# Shaping a minibinder against 5-formyltetrahydrofolate cyclo-ligase

How do you cover a surface where greasy side chains sit among flexible, charged arginines? A binder has to bury nonpolar groups without stranding charges or backbone hydrogen bonds. That is the problem this site on Thalassospira 5-formyltetrahydrofolate cyclo-ligase poses for an 82-residue minibinder.

Target sequence: MSLDLPSAPVAKDANSQAEWRHAVRRALLGWRSALDVATHQHLSHQVQAHFSEFLENRSGATVGFYWPIQNEIDLRPVIARHLEAGGKAALPVVPGRDQSMVFHDWTPQTKMVPGFARIPEPQGTEAVAVHVLLAPLVGFDGAGDRLGYGGGFFDRTLAALKRRPLVVGIGFEATRLGNIMPHQYDVPVDVLITDRGIQTVSDQALPVEDKTDQSSPPCHLST

Starting binder: MSERLRIRVALSQLSLDEIQEIVDIAEENGKEVPQILKIFFVKEKENGEERYFVELETTEGKIRFEITKEEYEAFLRAAGVL

Computed backbone of the complex, before any changes:
Amino acid sequence: MSLDLPSAPVAKDANSQAEWRHAVRRALLGWRSALDVATHQHLSHQVQAHFSEFLENRSGATVGFYWPIQNEIDLRPVIARHLEAGGKAALPVVPGRDQSMVFHDWTPQTKMVPGFARIPEPQGTEAVAVHVLLAPLVGFDGAGDRLGYGGGFFDRTLAALKRRPLVVGIGFEATRLGNIMPHQYDVPVDVLITDRGIQTVSDQALPVEDKTDQSSPPCHLST
Amino acid sequence: MSERLRIRVALSQLSLDEIQEIVDIAEENGKEVPQILKIFFVKEKENGEERYFVELETTEGKIRFEITKEEYEAFLRAAGVL
């Protein structure tokens, strides 16, 4: 599946890069909207399988996930199995305008109500820390830079957390870009999970068994 | 002569605060807003008069309400369309 993306800007200033990112975001969302149902289901099932594999040795983790919107990949079947295996799950709540997301416990039986921006949120559950935080991707690059939701809520939420979770980007392989030209305050993901598979981006994301041979240099966050 | 321009804006092109502003305006116009699926900004020109609207596709149906020219332009600018 080929994407017809706008050309990268010749000028490297912040305004030209922001305009390019907006145009790319629009193109990638158009591509995602245009996927036929069977293709979307097939790719989504592949991502679900890889995410299940990722969680196999994290059965005690609290996973902060997202309520799918705009043809995002629905991970609830995998989250339900994670809960059955003894794990925990949480969904974001935005307490008010200009505030960071706070994650609240979730199960399939949790009452859901329309929240901020009318996104469904859990009602009546406690705020919790998350160990694994999922970031739905509109686009991404091989360095773990992400093109996601505008407005900076995700990055502000990460900056406010006392304990940084393992950040996992979830998306379609077809939206891999050569270079996202990230804003200097953007936080890259630690792991990429697409229909192609699981890609570890930072040493923080390596499974415990893989970390017994520490010959690689550590990954840096983009600046 | 009537002319109509309808621009779709993806939810991810607006901040959550901006989407909430759209909800607030809808509620001021007496609309109850369920989960939003799609956002459209509409400009209509009829008999020389320009009018501006938001159309929402929601989980419980479609909603339409009028906005000012200033609001129309501000939302499209925020979305990177203007």

All structures and binding effects here are computed, not measured. Each round modifies the running best and is compared with it. Residues belong to the binder unless marked as the target's.

## Round 1: I7L+D17T+D24H

With these changes, predicted affinity falls sharply, and no reliable pose emerges. In the starting design's first helix, D24 forms a salt bridge with target R97, while D17 makes a backbone hydrogen bond to it. Strand residue I7 has no steady contact. Removing acids near an arginine is a plausible cause.

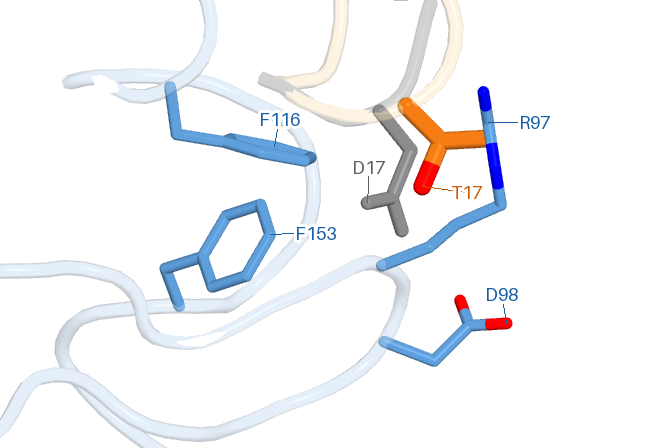
D17T near target R97 and D98, overlaid on the earlier pose, with the old side chain gray, the new orange and target residues blue. These views use one predicted model apiece and draw its polar contacts as dashes; the text follows the consensus of the predictions, so the two can differ.

## Round 2: L11N+I36L

Modelled binding deteriorates. N11 keeps the loop's backbone hydrogen bond to target Q70 but loses leucine's packing there. L36 only grazes target R118, which isoleucine rested against. Either loss of nonpolar contact could be responsible.

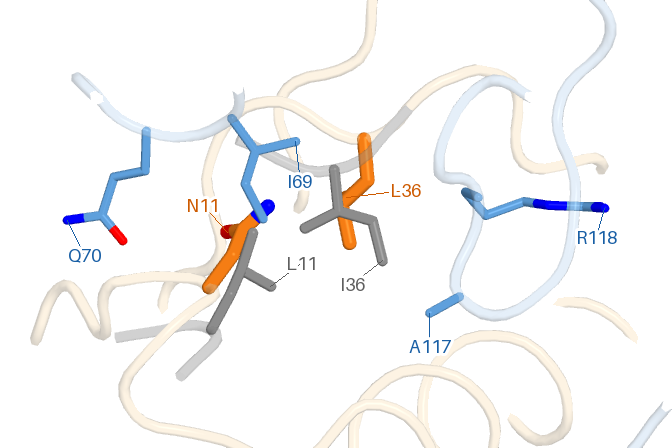
L11N and I36L with target Q70 and R118.

## Round 3: S12P+Q13H+Q35V

These loop changes leave a predicted stronger binder, the new running best. P12 adds target L29 and Q70 to serine's contact with target Y149. H13 lies against target R26 and L29, where glutamine only brushed the arginine. V35 reaches target P114 as well as P120. Broader packing probably helps, though no change is isolated.

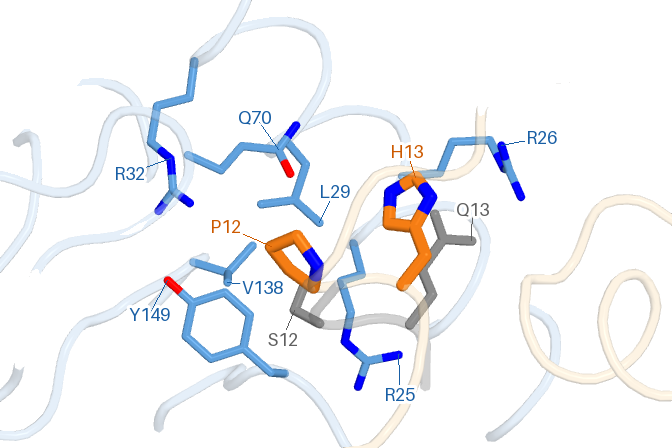
S12P and Q13H among target R26, L29, Q70 and Y149.

## Round 4: I19K+P34K+V35Q

Predicted affinity drops steeply, with no dependable pose. I19 packed against target A117, P34 skimmed target P114 and R118, and V35 covered both target prolines. The starting design docked with Q35, so I suspect the lysines, which bring positive charge near an arginine-bearing strand.

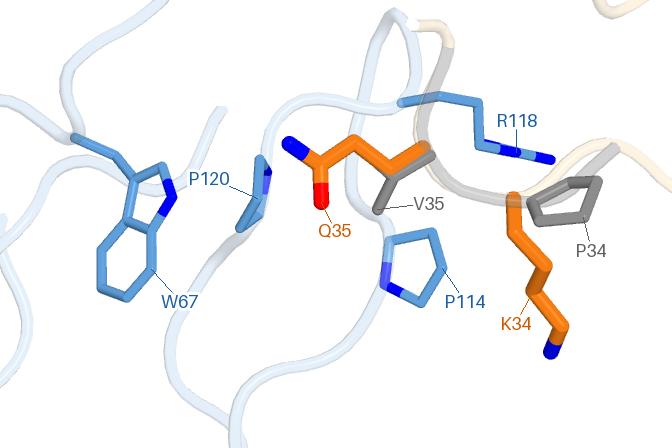
V35Q and P34K, overlaid on the earlier pose, near target P114, R118 and P120.

## Round 5: L16D+E21Q

Computed binding deteriorates badly, and the placement becomes uncertain. Helix residue L16 sat against target F116, A117 and F153, whereas E21 hardly met target R97. Burying aspartate in that greasy patch should be expensive, making it the likelier cause.

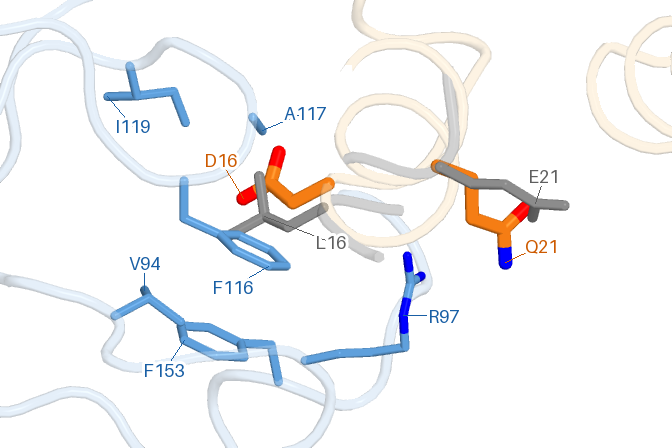
L16D and E21Q with target R97, F116, A117 and F153.

## Round 6: V9I+A10K

This pair yields a predicted stronger binder and is carried forward. Neither new side chain holds a steady contact, although A10 had brushed target Q70. The effect looks indirect. P12 gives up its packing, H13 gains target Y149, L14 makes a backbone hydrogen bond to target Q70, and I36 pairs backbone to backbone with target R118.

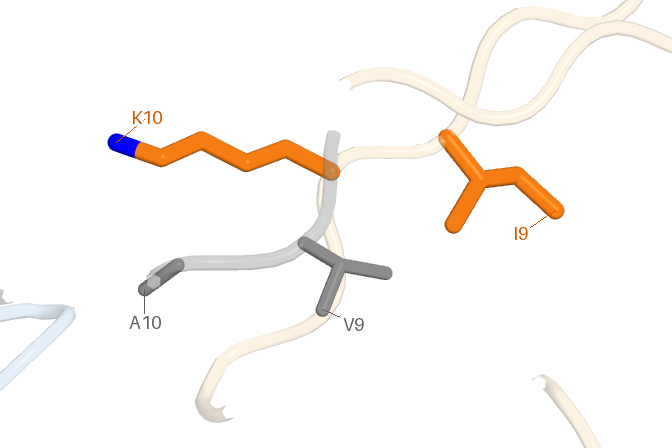
A10K and V9I, with the old binder overlaid on the new pose and no target residue close enough to draw.

## Round 7: L5E+E18N+K45V

Expected affinity falls. Positions 5 and 45 lie in strands and 18 in the first helix, and none touches the target steadily before or after. The contacts do not explain this result.

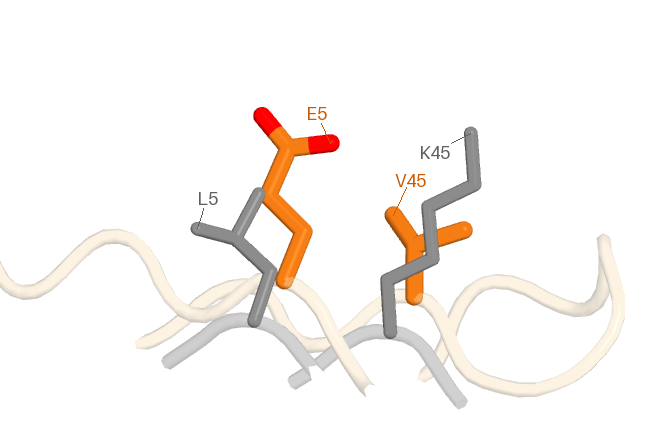
L5E and K45V, with no target residue close enough to draw.

## Round 8: N29Q+K45V+A79G

Modelled binding improves, and this becomes the running best. Positions 29 and 45 stay off the interface, and G79 in the second helix grazes target R26 as alanine did. P12 gains contact with target G30, perhaps through a small shift. K45V also appeared in round 7, so it does not decide the outcome alone.

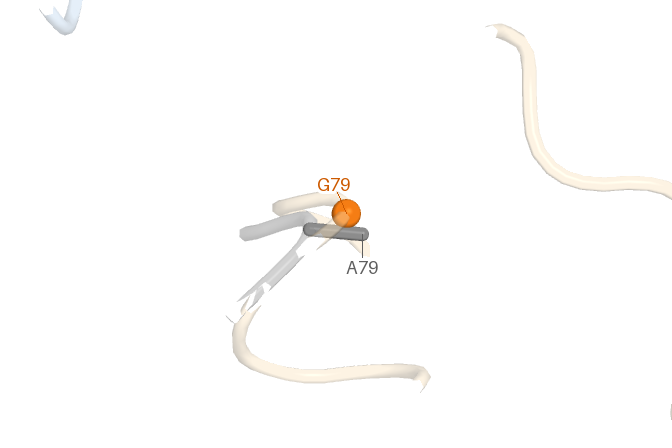
A79G, with no target residue close enough to draw.

## Round 9: D24Q+V33D

The result is a far weaker binder by prediction, without a credible pose. Neutral glutamine cannot reproduce the D24 salt bridge to target R97. Loop residue V33 both packed against target R118 and made a backbone hydrogen bond to it. An acid beside arginine sounds attractive, but may be a poor substitute for that fit.

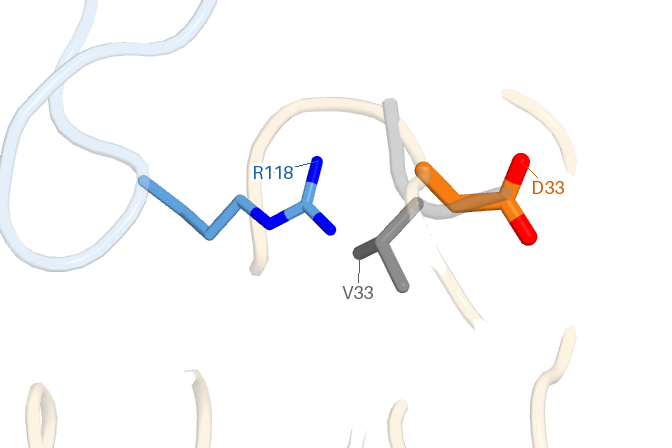
V33D beside target R118.

## Round 10: P12H+H13Q

Predicted affinity declines. H12 touches target L29 instead of G30. Q13 leaves target L29, Q70 and Y149 for target H22, R25 and R26, hydrogen bonding to the backbone of the first of these. L14 loses its bond to target Q70. D17 gains a salt bridge with target R156, but that apparently cannot repay the loop's lost contacts.

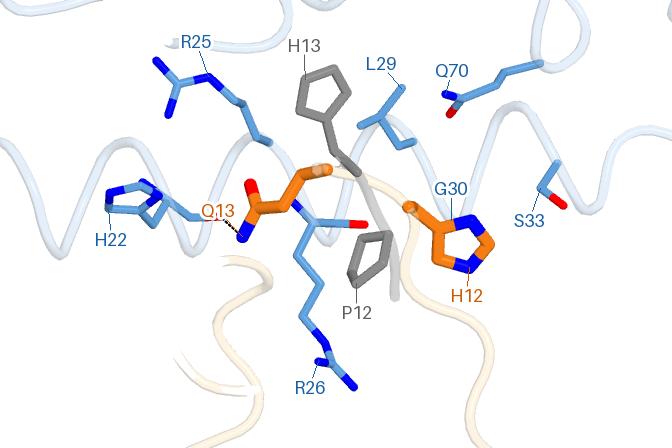
H13Q and P12H near target H22, R26, L29 and Q70, with the old binder overlaid on the new pose.

## Round 11: P12N+L16I+G80D

Computed binding worsens. N12 trades target G30 for S33, and I16 keeps leucine's partners, which now include target I119. Near the binder's end, D80 turns a glancing contact with target R26 into packing and a salt bridge. The contacts offer no clear explanation, though losing proline's rigidity or branching position 16 differently might cost more than the bridge earns.

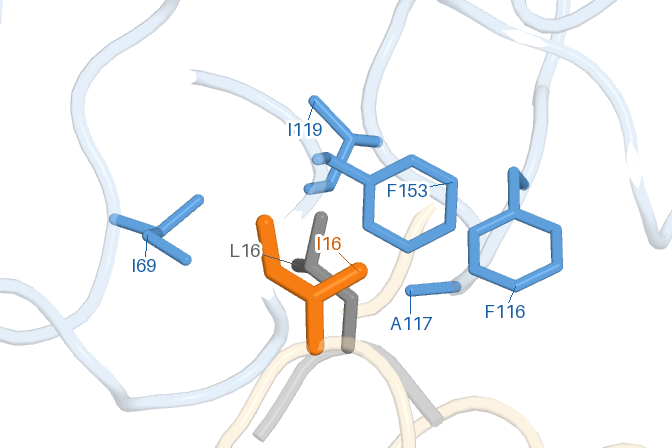
L16I among target I69, F116, A117, I119 and F153.

## Round 12: L16Y+E27R

These changes leave a much weaker predicted binder. Y16 keeps the hydrophobic contacts and adds target I69. However, R27 replaces the helix's salt bridge to target R118 with like charges side by side, and I36 loses its backbone pairing with that arginine. Repulsion is a reasonable explanation, with tyrosine's bulk possibly contributing.

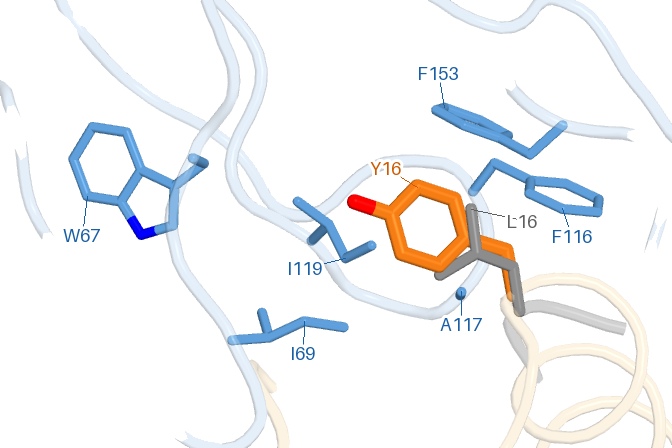
L16Y among target I69, F116, I119 and F153.

## Round 13: I19P+E21H+D24S

Modelled affinity plunges, and no trustworthy pose remains. Proline replaces the isoleucine that touched target A117 and probably distorts the helix. Meanwhile, S24 removes the charge paired with target R97, which E21 only skirted.

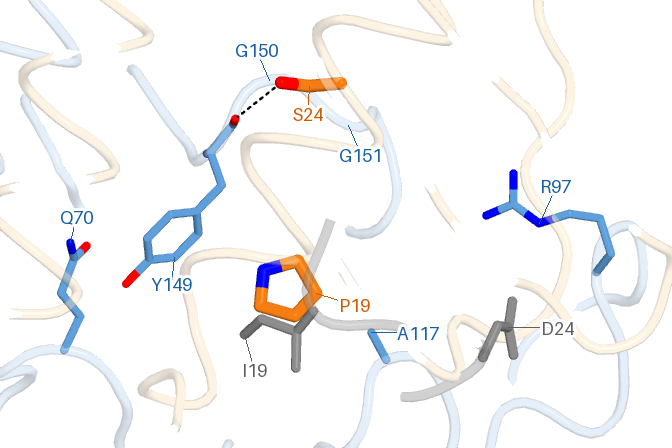
I19P and D24S with target R97 and A117.

## Round 14: P12V+Q20N

Predicted binding deteriorates greatly. V12 moves from target G30 to L29, and H13 loses target Q70 and Y149. In the helix, N20 retains the hydrogen bond to the backbone of target A117 and packs against that residue and target F116, but no longer reaches target R97. Both the shorter amide and the disturbed loop may matter.

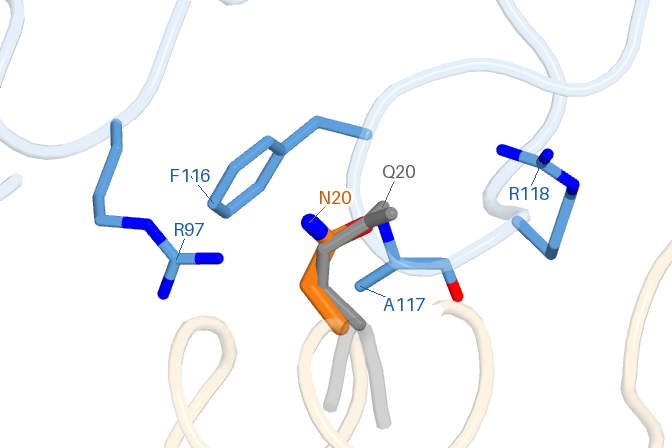
Q20N with target R97, F116 and A117.

## Round 15: V23F+D24R+V33M

This set gives a far weaker binder in the model, with no settled pose. V23 and V33 both rested against target R118, and larger replacements may crowd it. R24 also puts positive charge where an acid paired with target R97.

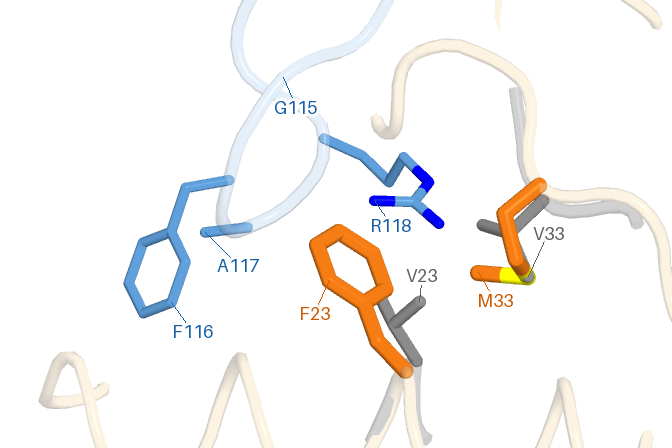
V23F and V33M near target R118, overlaid on the earlier pose.

## Round 16: L16M+V23E+D24H

Expected affinity falls heavily, and docking is unreliable. Methionine preserves the nonpolar character facing target F116 and F153, but glutamate puts charge into valine's contact with target R118. H24 again removes the acid serving target R97. Their separate effects are unknown.

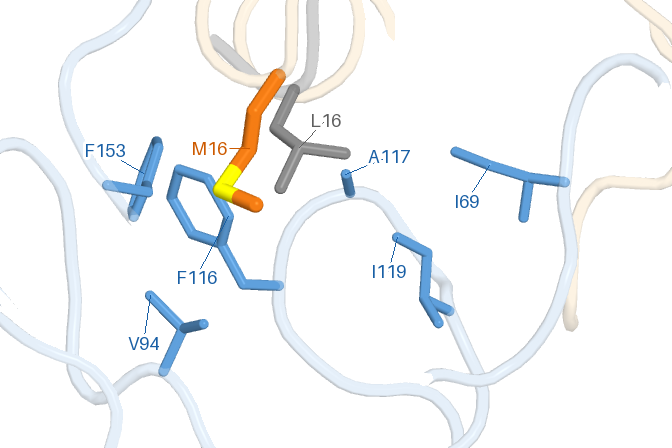
L16M near target F116, I119 and F153, overlaid on the earlier pose.

## Round 17: E21M+V35T

Computed binding suffers severely. M21 grazes target R97 as glutamate did, while T35 keeps target P120 but loses P114. A hydroxyl may suit those rings less well than a methyl, and an acid near the arginine is gone. Still, such modest contact differences hardly explain so large a drop.

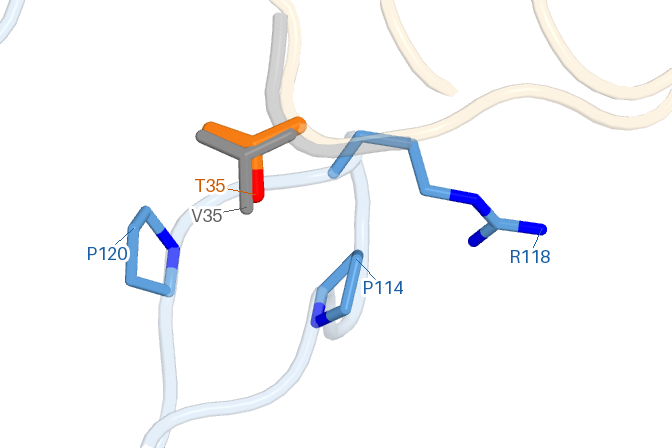
V35T with target P114, R118 and P120.

## Round 18: Q20E+D24A+I36E

The variant is predicted to be a much weaker binder and has no convincing pose. E20 lacks the amide donor that Q20 presumably offered the backbone of target A117. A24 cannot form a salt bridge with target R97, and E36 replaces nonpolar packing against target R118 with charge.

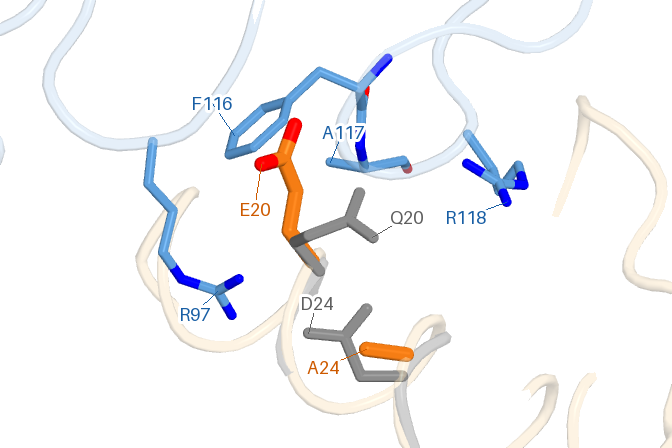
Q20E and D24A near target R97, F116 and A117, overlaid on the earlier pose.

## The best design and what this target wants

The round 8 design is best overall, carrying V9I+A10K+S12P+Q13H+N29Q+Q35V+K45V+A79G. It is predicted to bind far better than the start, with a confidently modelled interface.

Final binder: MSERLRIRIKLPHLSLDEIQEIVDIAEEQGKEVPVILKIFFVKEVENGEERYFVELETTEGKIRFEITKEEYEAFLRAGGVL

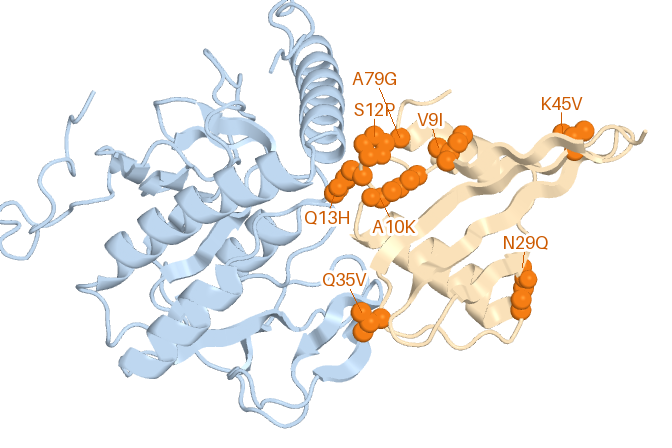
The final complex, with the target pale blue, the binder pale orange and side chains that differ from the start as orange spheres.

Since changes always came in groups, preferences at single positions are inferences. Along the first helix, the predictions favor leucine at 16 against target F116, A117, I119 and F153, an aliphatic residue at 19, and glutamine at 20 to reach target R97 while bonding to the backbone of target A117. They also favor acids at 24 and 27, paired with target R97 and R118 respectively. Every variant lacking D24 loses its reliable pose.

Target R118 also appears to want nonpolar neighbors, supplied by V23, V33 and I36, with the latter two adding backbone hydrogen bonds. V35 suits target P114 and P120. In the earlier loop, the models favor P12 against target G30, H13 against target L29, Q70 and Y149, and the L14 backbone bonded to target Q70.

The predictions argue against charge at these nonpolar positions, positive residues facing the arginines, extra bulk around target R118, and proline within the helix. An added salt bridge does not guarantee better predicted binding, so preserve the existing packing first.